Fitting a nanobody to a helical face of an X8 domain

How can a few nanobody loops grip a surface that is part oily and part polar? This site, on an X8 domain-containing protein from flowering plants (Mesangiospermae), mixed hydrocarbon and aromatic side chains with amides and charges. A binder had to cover the former without depriving the latter of partners.

Target sequence: MANAWICLCFLIFFYISSERNFIKVNAEMKTWCVAKPSSDQATLLDNINYACSHVDCHVLSSGCPCFTPGNLINHASVAMNLYYQANGRNYWNCNFKNSGLIVITNPSYGNCYYAYT

Starting nanobody: QVQLVESGGGLVQAEGSLRLSCLVSGDIPKAVILGWYRQAPGKQREFVARIITFDATEYADSVRGRFTISKDNSKKTLYLQMGSLQPEDTAVYYCRLLRRNDYWGQGTQVTVSS

Predicted complex (target, then binder):
């Protein structure tokens, strides 16, 4: 535990930041993956097909809270986030051909709670 | 390649019903948009109904409550159940499949007599 914290501080040093904020909070910042608003329809369809071939997209089924609103960008965002969360929240797992956006504000809405795992 | 073939059009009296079918052949991706459009004589082609991802449906206001879009994945067929038909519904009805490419059928004529 203590050795891992020391290593983390050294890695932060290499960012050449004049701010020496030791991360006293040992939890990673929560992040989610959503579709960029500018994404075209073909890309969003591809993203759904790709994500749902690797993760369970049952939460998007009719009757589930994240089904609504029943539009493409909403469905793609939920599916992309499921994939992102399932693969360790690495930045490249939200790329989706430059159509993904990593956010630090919880994108949940209404009764649709975006997964965080 | 994807091909779309509409059928089920014809002549029907006002207040009657018809069911249009659209057979989709070829390799169909899982996430596509399937829909119906129509074009009356002298008018622009207009949206009627569509199925988007996870079976969400959308309808034009002029047909909401009277028309029902559905699909049967095992038969690769898109349907349009049309009820309470009026002369204003007279048009050529086109099936559409959209993903990377935009595919249209050749259309089927629906004629509603008074």

Residues are numbered sequentially along each chain, without an antibody numbering scheme. Every structure and binding outcome here was computed, and nothing was measured.

In the starting model, the nanobody's CDR1 met target Q41 and N49, CDR2 lay against the patch around target I48, F67 and H75, and CDR3 reached target Q41 and D46. Each mutant was made from, and compared with, the baseline: the best design up to that point.

Mutant 1. With F to T at position 54, the baseline was predicted to remain by far the better binder. In CDR2, F54 had nestled against target I48, C57, L60, F67 and H75. The mutant could not be placed reliably on the target, probably because small, polar threonine could not fill this largely hydrophobic pocket.

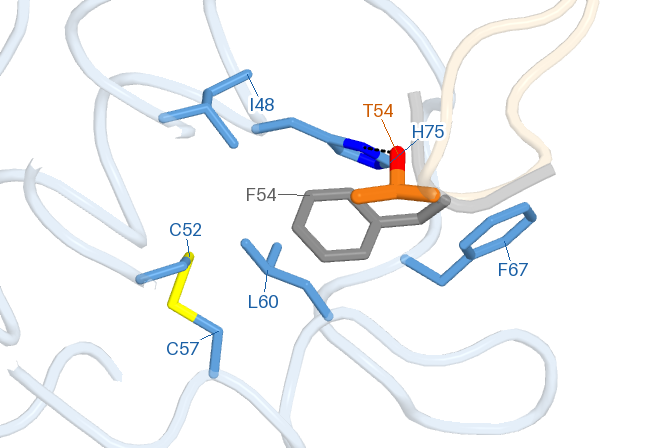
F to T at position 54 beside target I48, L60, F67 and H75, with the old side chain gray, the new one orange and target residues blue. These views use one predicted model apiece and draw its polar contacts as dashes; some don't hold up in repeat predictions, and the text doesn't count them.

Mutant 2. V to E at position 32, with F to Y at position 54, was computed to be strongly destabilizing for binding. V32 in CDR1 had only grazed target L45, and the new pose was uncertain. Tyrosine kept the ring, but either its hydroxyl or the glutamate's charge may have suited the nonpolar surroundings poorly.

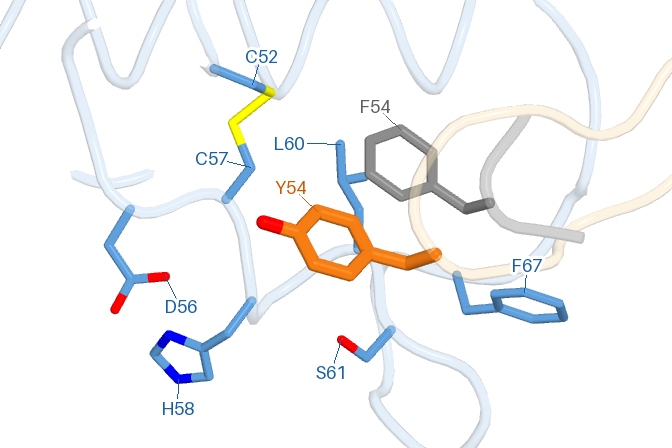
F to Y at position 54 near target C57, L60, S61 and F67.

Mutant 3. After F to N at position 54 and R to F at position 100, predicted binding deteriorated sharply. R100 in CDR3 had formed a salt bridge with target D46, although it also lay near the like charge of target K97. No dependable pose emerged, and the loss of either that bridge or the ring at 54 could have been responsible.

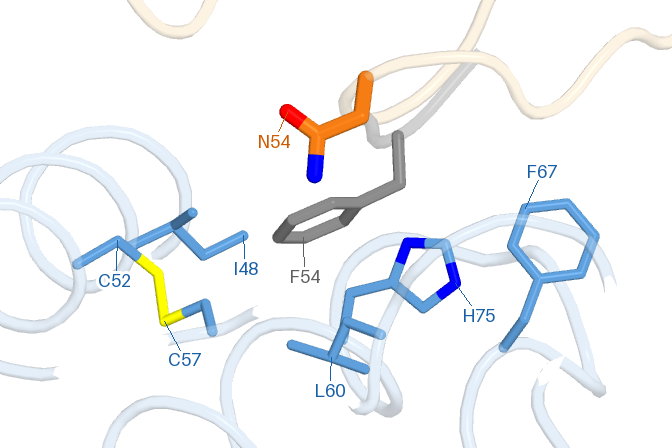
F to N at position 54, overlaid on the baseline pose, among target I48, L60, F67 and H75.

Mutant 4. A to V at position 31, with R to Y at position 100, left the baseline the better predicted binder. A31 in CDR1 had rested on target N49 and hydrogen-bonded to it through the backbone. Valine could in principle keep that bond, whereas tyrosine could not replace arginine's charge, but the uncertain pose left the cause open.

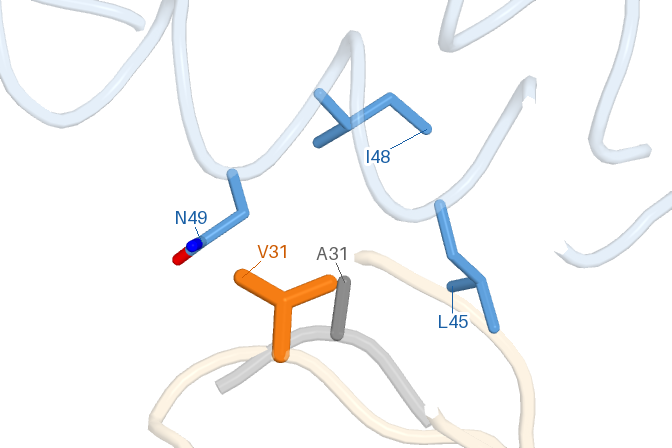
A to V at position 31 beside target L45, I48 and N49.

Mutant 5. F to H at position 54 and R to K at position 99 were together predicted to destabilize binding severely. R99 in CDR3 had also formed a salt bridge with target D46. The complex was not convincingly modelled; since lysine preserved the charge, the smaller, more polar ring at 54 seemed the likelier cause.

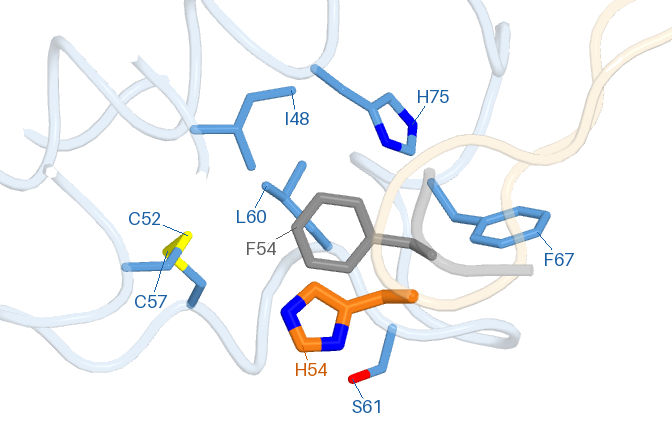
F to H at position 54 among target I48, L60, F67 and H75.

Mutant 6. With A to D at position 31 and E to L at position 58, computed binding fell steeply. E58 in CDR2 had merely brushed target G70. Aspartate might have been costly to bury against the helix bearing target N49, but without a trustworthy pose the two effects could not be separated.

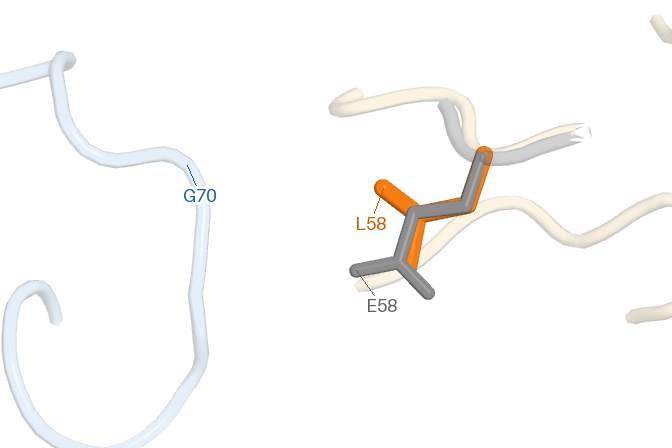
E to L at position 58, overlaid on the baseline pose, near target G70.

Mutant 7. Against A to T at position 31 combined with F to S at position 54, the baseline kept a wide predicted lead. The mutant's placement was again doubtful. Serine would have left the pocket around target L60 and F67 mostly empty, which may have masked any effect of threonine beside target N49.

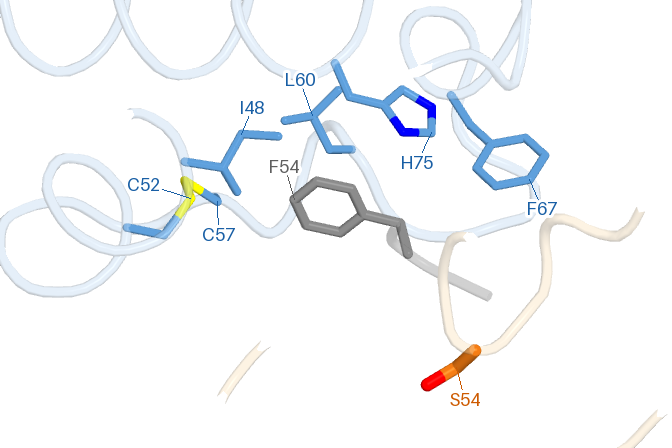
F to S at position 54, overlaid on the baseline pose, among target I48, L60, F67 and H75.

Mutant 8. For I to F at position 52 with R to T at position 99, the predicted verdict was destabilizing. I52 in CDR2 had leaned on target N71, where a ring may have been too bulky, and threonine gave up R99's bridge to target D46. No reliable pose was available to distinguish these possibilities.

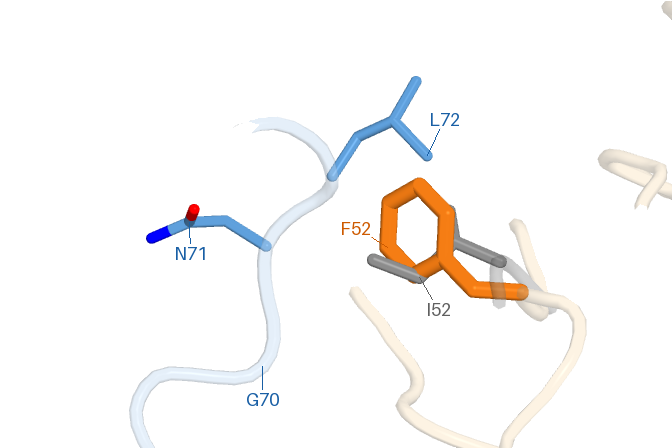
I to F at position 52 beside target G70, N71 and L72.

Mutant 9. With F to L at position 54 alone, predicted binding declined. The drop was smaller than with threonine, though the pose was still uncertain. Leucine retained the hydrophobicity, so the pocket beside target F67 and H75 apparently also rewarded the size and flatness of a phenyl ring.

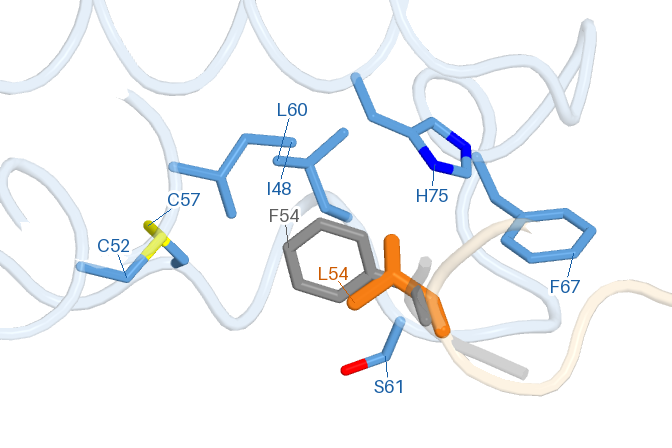
F to L at position 54, overlaid on the baseline pose, among target I48, L60, F67 and H75.

Mutant 10. With A to F at position 31 and D to G at position 55, the baseline was far outperformed in predicted binding. F31 kept alanine's contact and backbone bond with target N49 while extending onto target I48 and C52. D55 in CDR2 had made no lasting contact, and G55 only skimmed target F67. Binder K30 gained a backbone hydrogen bond to N49, while R99 lost its salt bridge. Added nonpolar burial was a plausible explanation, although glycine may also have eased the loop beside F54. Both mutations were carried forward.

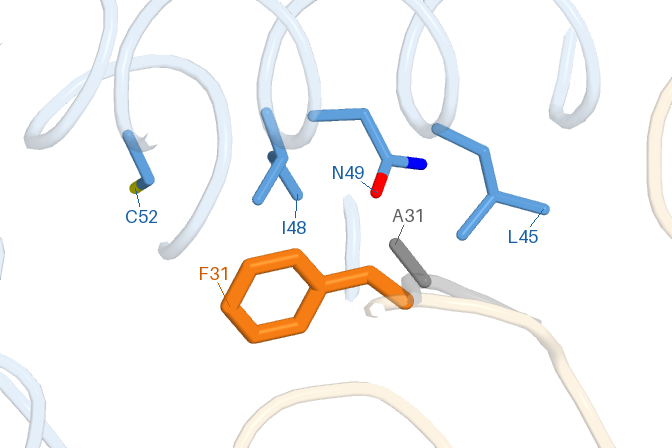
A to F at position 31 against target L45, I48, N49 and C52.

Mutant 11. T to I at position 53, with R to W at position 100, was computed to be highly destabilizing for binding. T53 in CDR2 had touched target I48 and hydrogen-bonded to target H75 through both backbone and side chain. The mutant had no credible pose, perhaps because it lacked both that hydroxyl and the charge facing target D46.

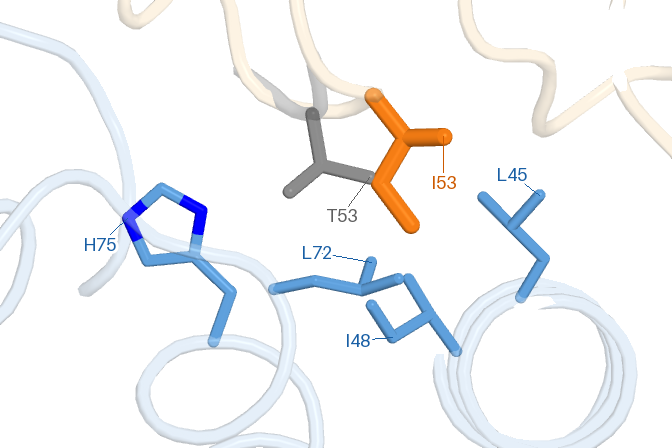
T to I at position 53, overlaid on the baseline pose, near target I48, L72 and H75.

Mutant 12. After F to Y at position 31 and T to I at position 53, predicted binding worsened greatly. The pose was unresolved even with R100 intact, which strengthened the suspicion that target H75 needed threonine's hydroxyl. However, tyrosine's added polarity near target I48 and C52 could also have contributed.

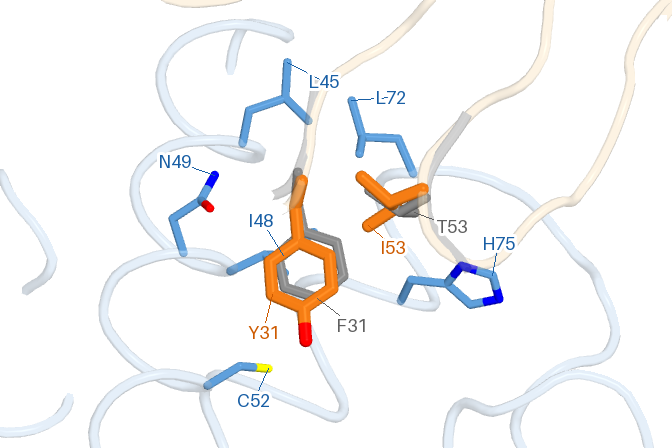
F to Y at position 31 and T to I at position 53, with target I48, N49, C52 and H75.

Mutant 13. V to F at position 32, with T to F at position 53, left the baseline far ahead as a predicted binder. No firm pose was found. The hydroxyl partner of target H75 was again missing, and either ring might have caused crowding, at position 32 near target L45 or at position 53 near target I48.

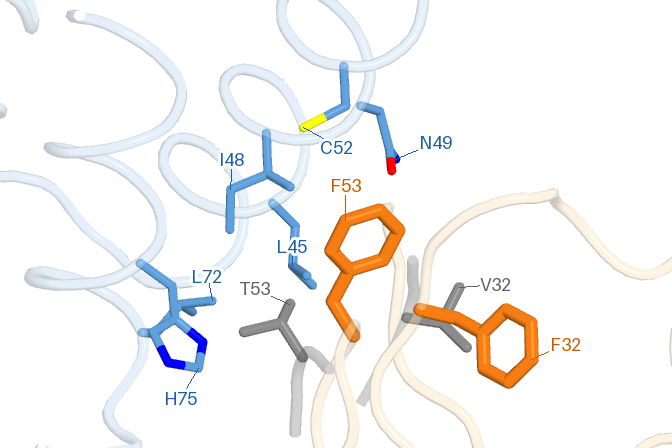
V to F at position 32 and T to F at position 53, with target L45, I48, L72 and H75.

Mutant 14. L to F at position 98 was predicted to stabilize binding. In CDR3, leucine had contacted only target Q41, whereas the ring also covered target A42 and L45. Binder R99 regained its bridge to target D46 and settled against L45, and T53 reached target L72, though K30 and F31 lost their backbone bonds to target N49. Broader coverage of the helix apparently outweighed those losses, and this mutant became the baseline.

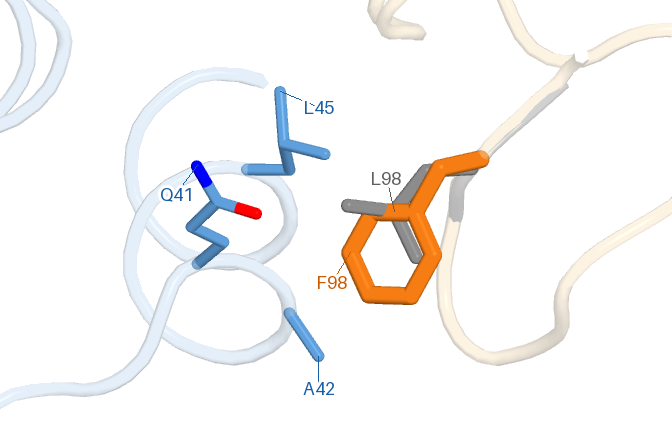
L to F at position 98 against target Q41, A42 and L45.

Mutant 15. With I to L at position 33 and R to V at position 100, computed binding deteriorated markedly. I33 in CDR1 had by then come to rest on target L45, and L33 touched both L45 and Q41. Binder R50 gained a hydrogen bond to Q41, and F31 recovered its bond to target N49. V100, however, scarcely reached target D46, so the lost salt bridge was the likeliest cause, although it was not tested alone.

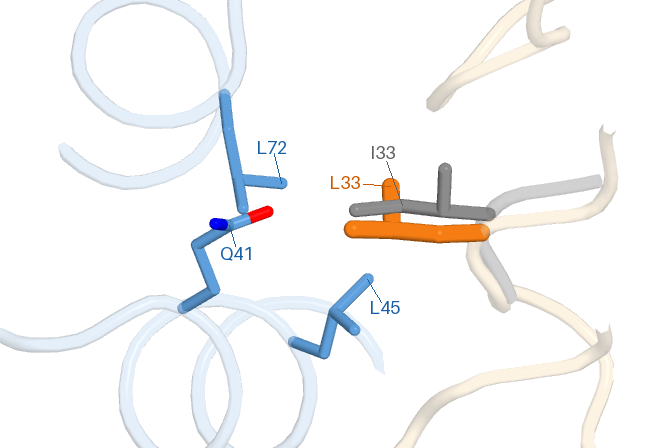
I to L at position 33 near target Q41, L45 and L72.

Mutant 16. With R to F at position 99 and N to S at position 101, the baseline was outperformed as a predicted binder. F99 gave up arginine's salt bridge but lay against target L45 and D46, while R100 still paired with D46. Neither residue at 101 made persistent target contact. Binder K30 and F31 regained their backbone bonds to target N49, and T53 drew away from target L72. Nonpolar cover at 99 seemed a fair exchange for a second charge, though serine could have helped indirectly. Both mutations were kept.

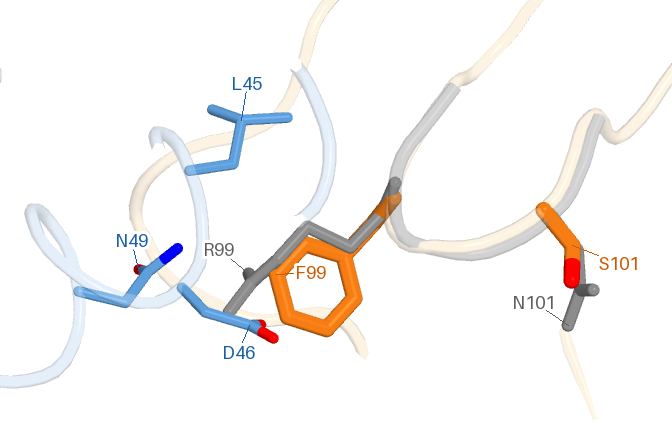
R to F at position 99 and N to S at position 101, with target L45, D46 and N49.

Mutant 16 was the best design overall. Carrying F31, G55, F98, F99 and S101, it had a confidently modelled interface and was predicted to bind far better than the starting nanobody.

Final sequence: QVQLVESGGGLVQAEGSLRLSCLVSGDIPKFVILGWYRQAPGKQREFVARIITFGATEYADSVRGRFTISKDNSKKTLYLQMGSLQPEDTAVYYCRLFFRSDYWGQGTQVTVSS

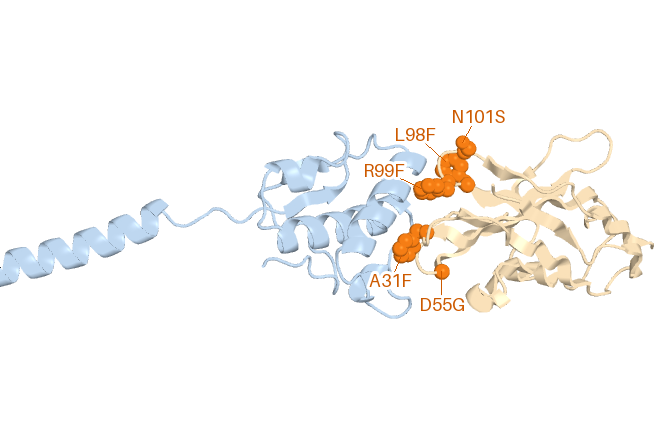
The final complex, with the target pale blue, the nanobody pale orange and side chains that differ from the start as orange spheres.

For this target, the predictions favored phenyl rings on the nonpolar surfaces: binder F54 in the pocket of target I48, C57, L60, F67 and H75, F31 over target I48, N49 and C52, and F98 and F99 along the helix around target L45. Only the rings at 54 and 98 were supported by single mutations. The predictions also favored keeping a few polar anchors: binder T53 for target H75, R100 for target D46, and the backbone at 30 and 31 for target N49. They argued against smaller or more polar residues at 54 and, on the weaker evidence of paired mutations, against trading the hydroxyl at 53 or the charge at 100 for hydrophobic side chains.